A tryptophan sits in the last strand of a leucine-rich repeat protein from Listeria ivanovii, with aromatic residues just before it and charged ones just after. This protein is the target, and the site comprises that strand, the neighbouring loops and a short helix.

Target sequence: MLQPLYKKTSVLEKPTPINQVFPDANLAKVMKKYLKKKHVTDVVSQIELDKLEEVQANDKDIQSIEGLQYLPNLIILHLADNQISDIRPLENATHLIELCLDSNELTDISPLAKLKELEMLSITNNKVRDITLILQLKNLRAFYWDEK

Starting minibinder, 67 residues: QEEAEEFLESLQEKLEEKFGNPESAKLEAEDDGISLSFIFRADDENREEIMEFIIEKLQKFLEKRRQ

Modelled complex:
């Protein structure tokens, strides 16, 4: 069963508390740091989210990346060693160049089909069986995968 | 494990025959499966051809083994 696709232009309509934008508490704590706020209940605007180009969130016990669809200008995203299985929030992050998702619970990387600027993709230690999609990623120069 | 090693040896021979010595791609048989990595330089002219060759053969091998 297919989940609903995210809107092409996911935009906050008003300043919204960080922990409402990012329902996963561990991701909210990471984003609070990048947004330079004191509390996860502090509000964030779309203008502030648009400025984020890099997020490093390895080994943070993250289960959901809901909310990352509001970060349209991400270039570098590291999410290794988490418990992520749904990466649909990344389907319109079309400026990503470097994406690390090692050691998660992925089975389906089809949301990455439109990420044509990707140059590095790492998905080792997941449950991805079909990697033929990477043939569509014309800028991909570094790729890491294993049969787990 | 032994089947994975035999597959990789055969694949490596065919890669050398078709593309010469494509040092940019590495496949290994590990205790619990096969791993694939590649790193291409910006001027690698055969990147897409090498990727397509490797991925198609690998996917067919993996599908056959899962029976």
């Amino acid at each position: 069963m297919l989940q609903p696709l995210y809107k092409k232009t996911s935009v906050l309509e008003k300043p919204t508390p960080i922990n409402q934008v990012f329902p996963d508490a561990n991701l909210a704590k990471v984003m609070k740091k990048y947004l330079k706020k004191k509390h996860v209940t502090d509000v964030v605007s779309q203008i502030e989210l648009d400025k984020l180009e890099e997020v490093q969130a390895n080994d943070k016990d993250i289960q959901s990346i809901e909310g990352l669809q509001y970060l349209p200008n991400l270039i570098i995203l590291h999410l290794a060693d988490n418990q992520i299985s749904d990466i649909r929030p990344l389907e319109n992050a079309t400026h990503l160049i470097e994406l690390c998702l090692d050691s998660n619970e992925l089975t389906d990387i089809s949301p990455l089909a439109k990420l044509k600027e990707l140059e590095m993709l790492s998905i080792t230690n997941n449950k991805v069986r079909d990697i033929t999609l990477i043939l569509q990623l014309k800028n991909l120069r570094a790729f890491y995968w294993d049969e787990k | 494990q032994e089947e994975a090693e035999e597959f990789l040896e055969s694949l490596q021979e065919k890669l050398e025959e078709k593309f010469g010595n494509p040092e940019s791609a590495k496949l290994e048989a590990e205790d619990d499966g096969i791993s694939l990595s590649f790193i291409f330089r910006a001027d690698d002219e055969n990147r897409e051809e090498i990727m397509e060759f490797i991925i198609e053969k690998l996917q067919k091998f993996l599908e056959k083994r899962r029976q």

All structures and binding effects described here come from computation, and none is measured. In the starting model, the binder's second strand and the following loop pair with the target's backbone from Arg141 to Glu147. The binder's second helix lies alongside, reaching target residues from Arg129 to Leu140 as well as Trp145 and Glu147. Every replacement is in the binder, and every residue numbered above 100 belongs to the target. Each candidate is made from the running best, initially the starting design, and compared with it.

The first candidate has valine in place of Ile34, a strand residue that hydrogen-bonds to target Glu147 through its backbone. Predicted binding is about the same, and isoleucine stays. Valine keeps the backbone pairing and touches target Trp145, while the salt bridge to Glu147 passes from binder Arg65 to Arg66. Both side chains are branched and suit a strand, which may explain the tolerance.

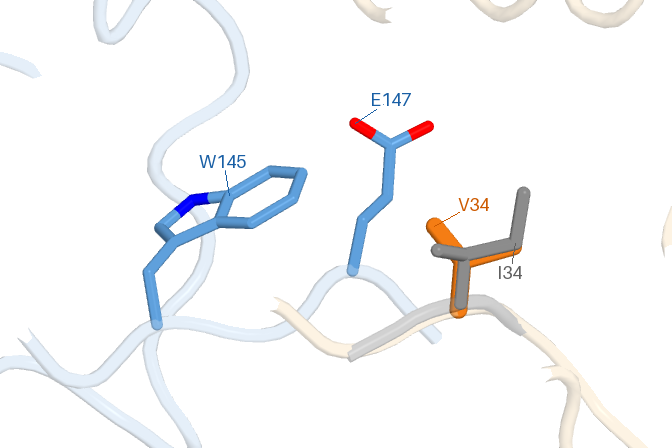
Valine in place of Ile34 near target Trp145 and Glu147, with the old side chain gray, the new one orange and target residues blue. Throughout, dashed lines are the polar contacts of just the one model drawn; the text counts only contacts that most of the models share.

Next comes aspartate in place of Phe38. This mid-strand residue pairs with the backbone of target Phe143 and rests against Ile134, Leu140, Arg141 and Phe143. The result is a large predicted loss, and the candidate is dropped. No reliable bound arrangement emerges, but a small, charged side chain is probably a poor match for this mostly hydrophobic patch, where it would have to shed its water.

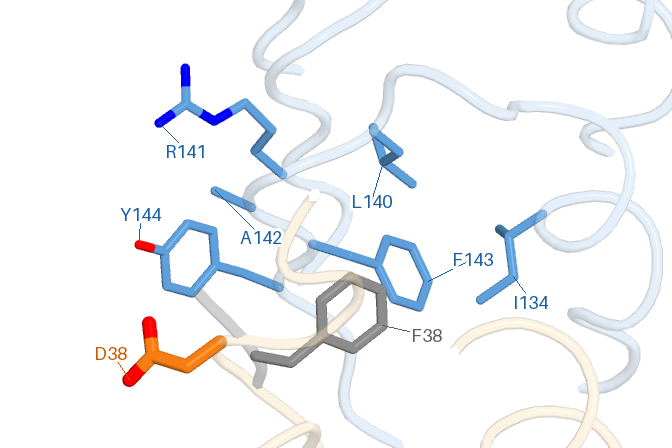
Aspartate in place of Phe38, with target Ile134, Leu140, Arg141 and Phe143.

In the second helix, alanine goes in place of Arg47, which hydrogen-bonds to the backbone of target Lys138 and Leu140. Expected affinity hardly moves, so the running best stands. Alanine only grazes target Arg141, suggesting that the arginine's hydrogen bonds bring little net benefit, perhaps because water can satisfy the same groups.

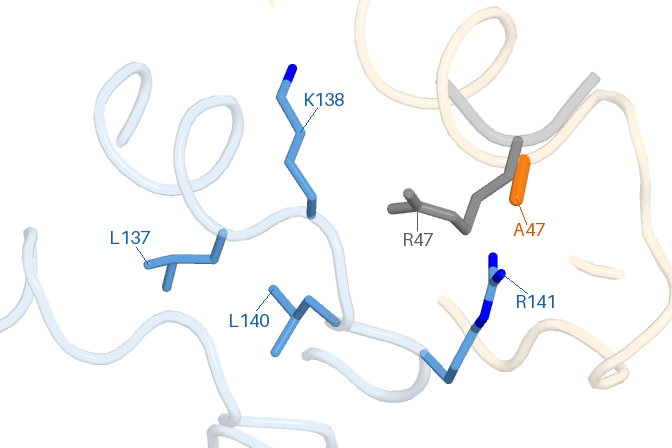
Alanine in place of Arg47, with target Lys138, Leu140 and Arg141.

A paired change on the strand puts isoleucine in place of Ser35 and arginine in place of Ser37. The serines lie against target Asp146 and Tyr144, respectively. The pair is predicted to be neutral and is not kept. Each new side chain meets the same partner as before, while binder Phe38 loses touch with target Leu140 and Arg141.

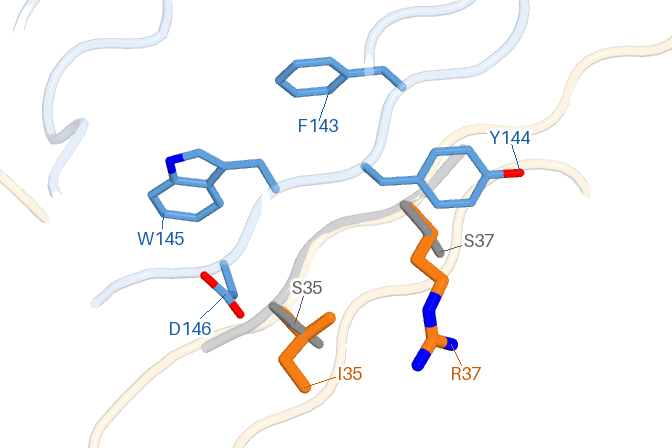
Isoleucine in place of Ser35 and arginine in place of Ser37, with target Phe143 through Asp146.

Another candidate combines isoleucine in place of Ser35, beside target Asp146, with tyrosine in place of Arg66. That arginine, at the end of the second helix, lies against the similarly charged target Arg129. This design is predicted to bind far more tightly and becomes the running best, with both replacements carried forward.

Ile35 still touches Asp146. Tyr66 rests against target Arg129 and Glu147 and hydrogen-bonds to the glutamate, which binder Arg65 now also leans on. Phe38 again loses Leu140 and Arg141. Trading charge repulsion for a hydrogen bond is a plausible source of the gain, especially as Ile35 was part of a neutral pair before, but neither replacement is tested alone.

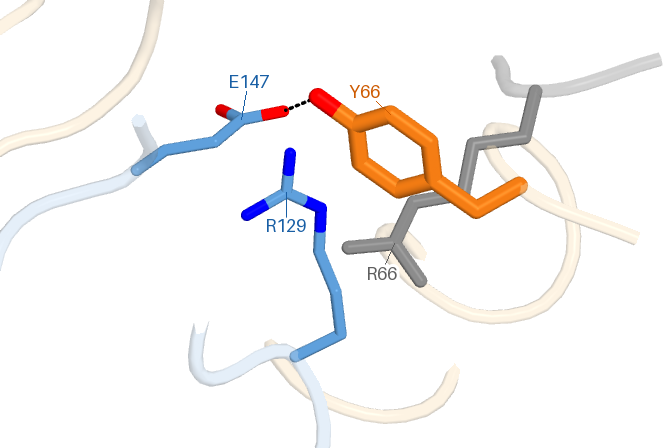
Tyrosine in place of Arg66, with target Arg129 and Glu147.

The loops flanking the binder's strand receive histidine in place of Asp32 and leucine in place of Phe40. Asp32 only skims target Glu147 and Lys148, whereas Phe40 lies against Arg141 and pairs with its backbone. Together the replacements are expected to hurt badly, and both are discarded. The complex cannot be modelled with confidence, so there are no contacts to show which is responsible.

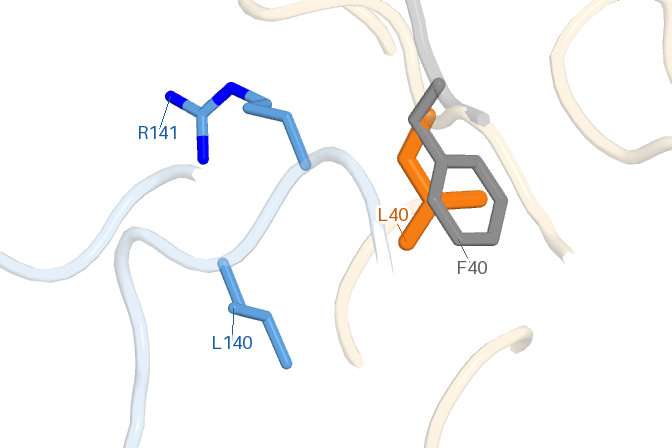
Leucine in place of Phe40, with target Leu140 and Arg141.

Back on the strand, asparagine goes in place of Ile39, which rests on target Tyr144. This is expected to enhance affinity, and Asn39 joins the running best. The amide hydrogen-bonds to Tyr144, and binder Arg47 settles against target Arg141. Tyrosine offers a hydroxyl as well as a ring, and a polar partner seems to suit it better at this position.

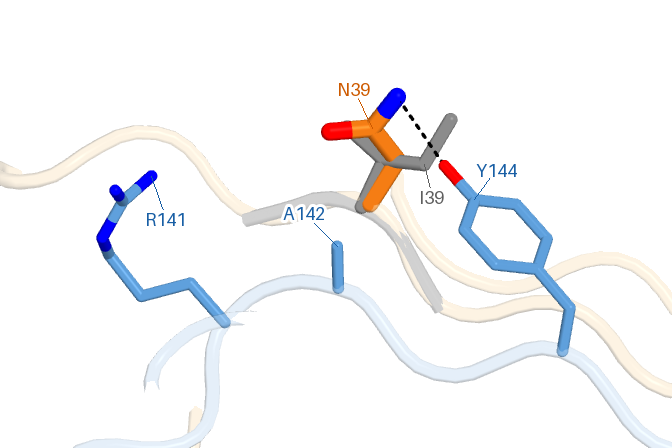
Asparagine in place of Ile39, with target Arg141, Ala142 and Tyr144.

The next candidate carries serine in place of Gly33 and leucine in place of Arg65. Gly33, at the start of the strand, brushes target Glu147, while the helical Arg65 lies against that glutamate and forms a salt bridge with it. The design is predicted to bind more weakly and is set aside. Ser33 hydrogen-bonds to the Glu147 backbone, but binder Ile34 loses a hydrogen bond to that residue and Leu65 makes no lasting target contact. The missing salt bridge is a likely cause, though this pair alone cannot establish it.

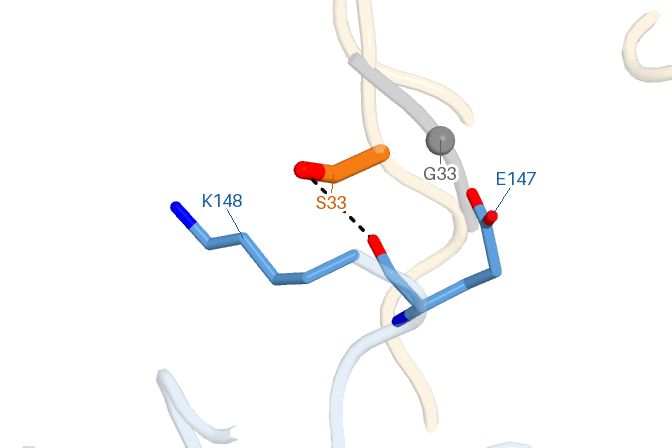
Serine in place of Gly33, with target Glu147 and Lys148.

Histidine in place of Ser37 changes a strand residue that touches target Tyr144. No real change in affinity is predicted, and serine remains. Histidine touches the same tyrosine, as arginine did earlier, so extra bulk here appears to be accepted without adding much.

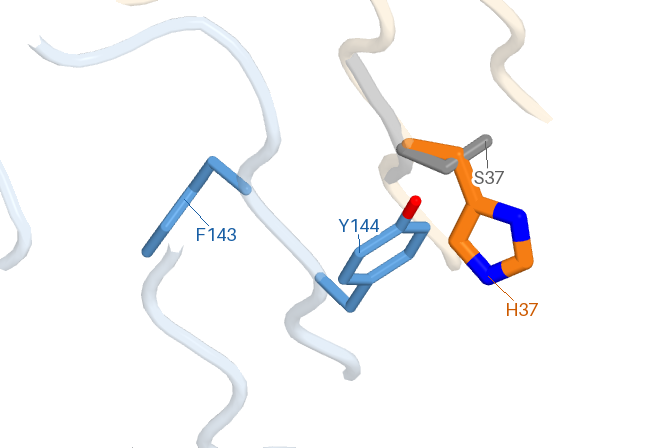
Histidine in place of Ser37, with target Phe143 and Tyr144.

In the loop after the strand, arginine is tried in place of Ala42, which just reaches target Arg141. Predicted binding stays level, and the replacement is not adopted. The longer side chain makes fuller contact with Arg141, but bringing positive charges together may cancel any benefit.

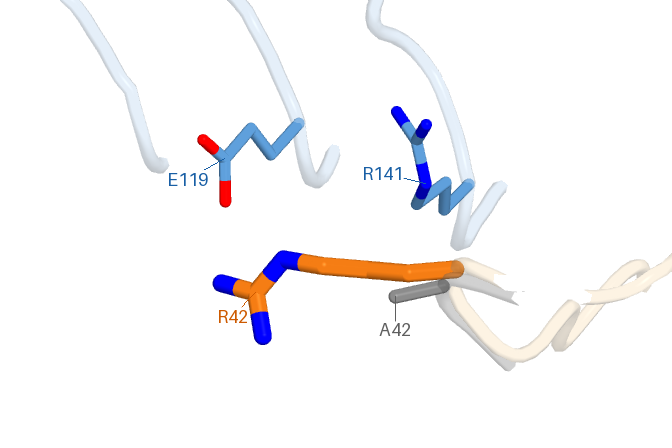
Arginine in place of Ala42, with target Glu119 and Arg141.

Aspartate in place of Glu56 shortens a second-helix residue that has no stable contact with the target. It is expected neither to help nor to hurt, leaving the running best as it is. Asp56 grazes target Leu135, and binder Glu52 comes to rest on that leucine. The result fits a peripheral position whose charge is preserved.

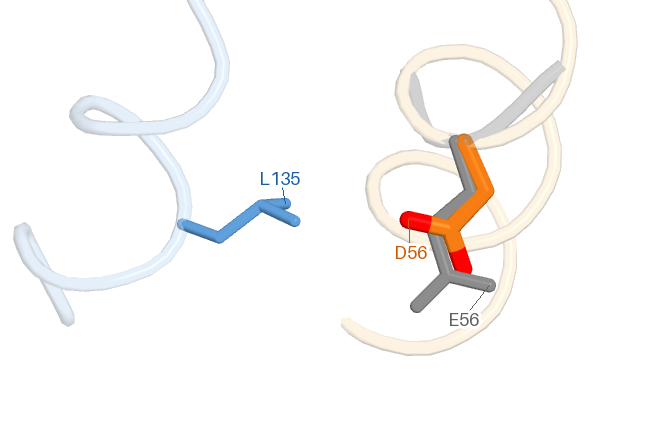
Aspartate in place of Glu56, with target Leu135.

The same helix then takes valine in place of Glu48 and glutamine in place of Arg65. In the running best, Glu48 makes only glancing contact with target Lys138, and Arg65 is salt-bridged to Glu147. The outcome is a predicted loss, so neither is retained. Neither new residue holds on to the target. Binder Tyr66 loses its packing against Glu147 and Met51 against Ile134, although Ala42 and Glu52 gain contacts. Suspicion again falls on removing Arg65, with the second replacement clouding the comparison.

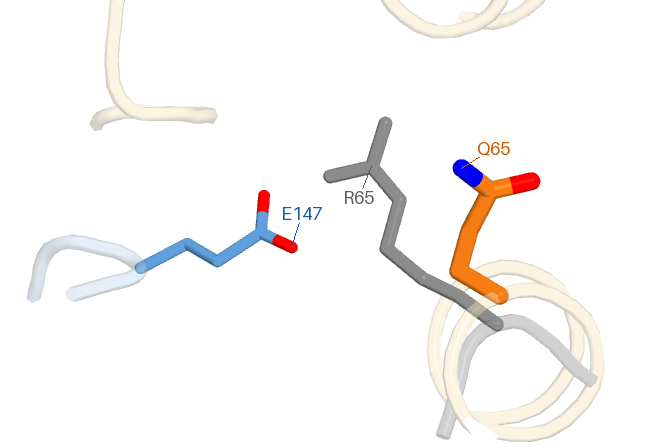
Glutamine in place of Arg65, with target Glu147.

Glycine in place of Phe40 alters the loop residue that lies against target Arg141 and pairs with its backbone. This is expected to reduce affinity sharply, and phenylalanine is kept. The backbone hydrogen bond survives, but the packing on Arg141 goes, as does that of binder Phe38 on target Phe143 and of Arg65 on Glu147. The ring may help seat the whole strand, which a flexible glycine would do poorly.

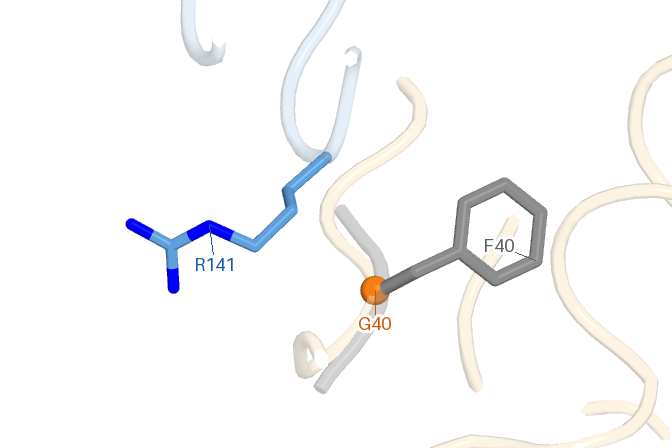
Glycine in place of Phe40, with target Arg141.

Tyrosine in place of Phe40 adds a hydroxyl to the same ring beside target Arg141. The candidate is predicted to bind far more weakly and is rejected. Backbone pairing again persists, but neither Tyr40 nor binder Arg47 packs against Arg141. With the glycine result, this suggests that the position needs the particular fit of phenylalanine, although the contacts do not fully explain so large an effect.

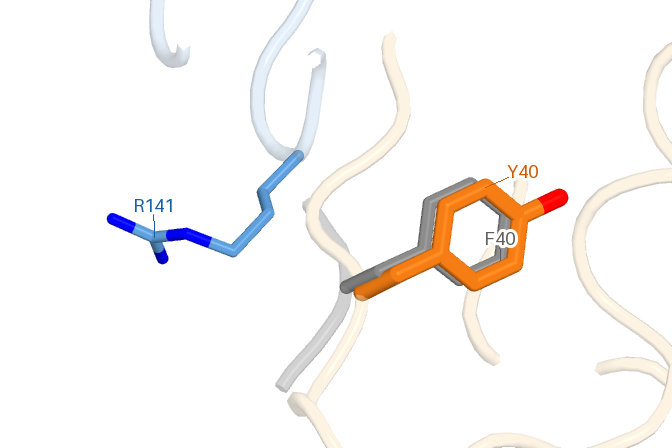
Tyrosine in place of Phe40, with target Arg141.

Serine in place of Gly33, the strand residue that brushes target Glu147, now appears alone. It brings a predicted gain and is carried into the running best. Ser33 only skims target Glu147 and Lys148, so contacts offer little explanation. Serine is less flexible than glycine and may steady the start of the strand. The result also points to Leu65 as the liability in the earlier pair containing this serine.

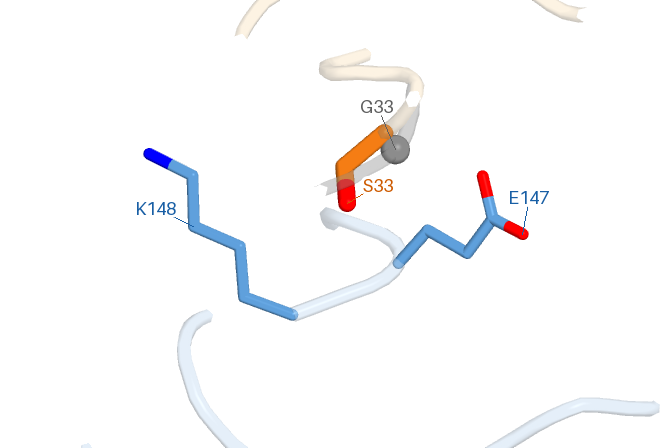
Serine in place of Gly33, with target Glu147 and Lys148.

Glutamine in place of Arg65 is also tried singly, at the helical position that leans on target Glu147 and pairs with its charge. A large predicted loss follows, and arginine stays. Gln65 has no persistent target contact and binder Tyr66 again loses its packing on Glu147, though Leu36 gains contact with Trp145. Every candidate with an uncharged residue at position 65 fares worse, which supports a role for the arginine's charge and reach.

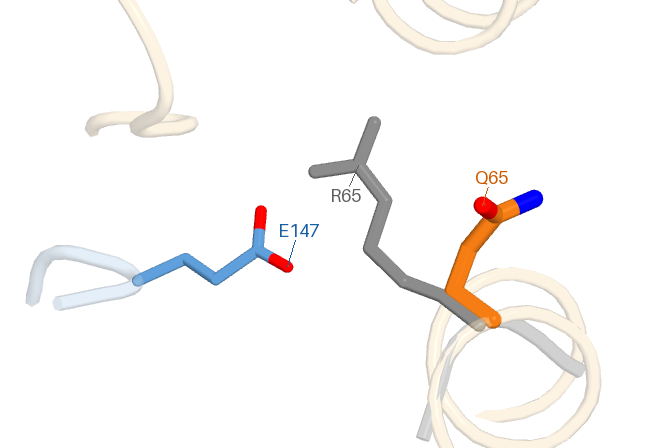
Glutamine in place of Arg65, with target Glu147.

Glutamate in place of Asn39 changes the strand residue that hydrogen-bonds to target Tyr144. Modelled affinity is essentially unchanged, so asparagine remains. Glutamate also hydrogen-bonds to the tyrosine and lies against it, while binder Phe38 loses contact with target Ile134. The shared hydrogen bond may be why these polar residues serve about equally well.

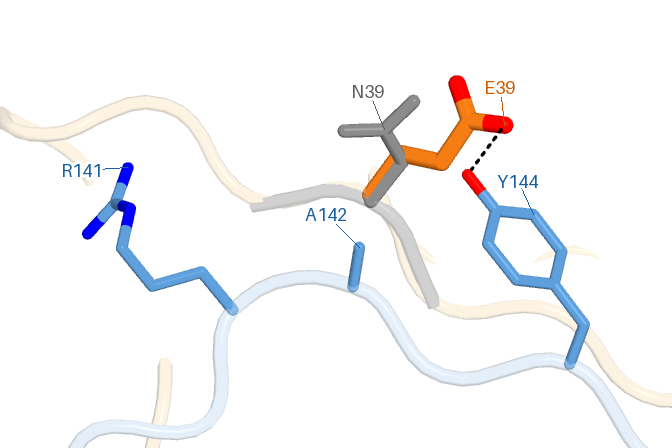
Glutamate in place of Asn39, with target Arg141, Ala142 and Tyr144.

Another pair puts arginine in place of Ala4 and arginine in place of Ala42. Ala4, in the first helix, has no regular target contact, while Ala42 now rests on target Arg141. The combination is expected to hurt and is not kept. Arg4 forms a salt bridge with target Glu147, and binder Arg65 loses both its bridge and its packing there. Arg42 presses against the like charge of Arg141. Since Arg42 alone was neutral in an earlier background, competition between Arg4 and Arg65 is a plausible cause, but Arg4 is not tested separately.

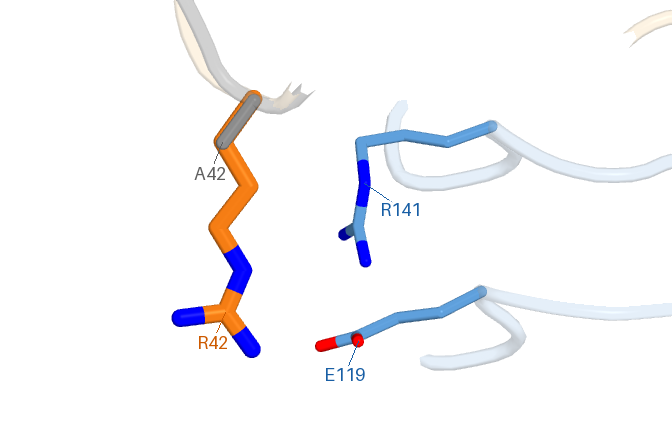
Arginine in place of Ala42, with target Glu119 and Arg141.

The best design overall has serine in place of Gly33, isoleucine in place of Ser35, asparagine in place of Ile39 and tyrosine in place of Arg66. It is predicted to bind far more tightly than the starting design, and its interface is modelled with confidence.

Final sequence: QEEAEEFLESLQEKLEEKFGNPESAKLEAEDDSIILSFNFRADDENREEIMEFIIEKLQKFLEKRYQ

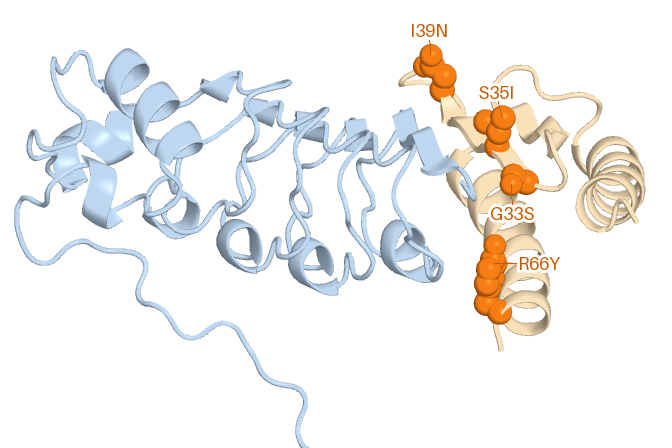
The whole final complex, with the target pale blue, the binder pale orange and side chains that differ from the start as orange spheres.

For this target, the predictions favor a binder that extends the target's last strand, using the backbones of binder residues 34, 36, 38 and 40 to pair with Glu147, Trp145, Phe143 and Arg141. They favor phenylalanine at 38, against the hydrophobic patch around target Ile134 and Phe143, and phenylalanine at 40, against Arg141. Position 39 does best with a hydrogen-bonding partner for target Tyr144, either asparagine or glutamate, and serine is preferred to glycine at 33. Binder Ile55, Leu58 and Leu62 cover the target's short helix and Trp145, and Gln59 hydrogen-bonds to nearby target backbone, although no candidate tests these residues.

At the end of the binder's second helix, the predictions favor arginine at 65, salt-bridged to target Glu147, next to a tyrosine at 66 that meets both Glu147 and Arg129. The tyrosine's benefit is seen only together with Ile35. Positions 34, 37, 42, 47 and 56 accept the single replacements tried with little predicted effect. The changes to avoid are aspartate at 38, glycine or even tyrosine at 40, an uncharged residue at 65 and, more tentatively, another arginine that competes with Arg65 for the target's Glu147.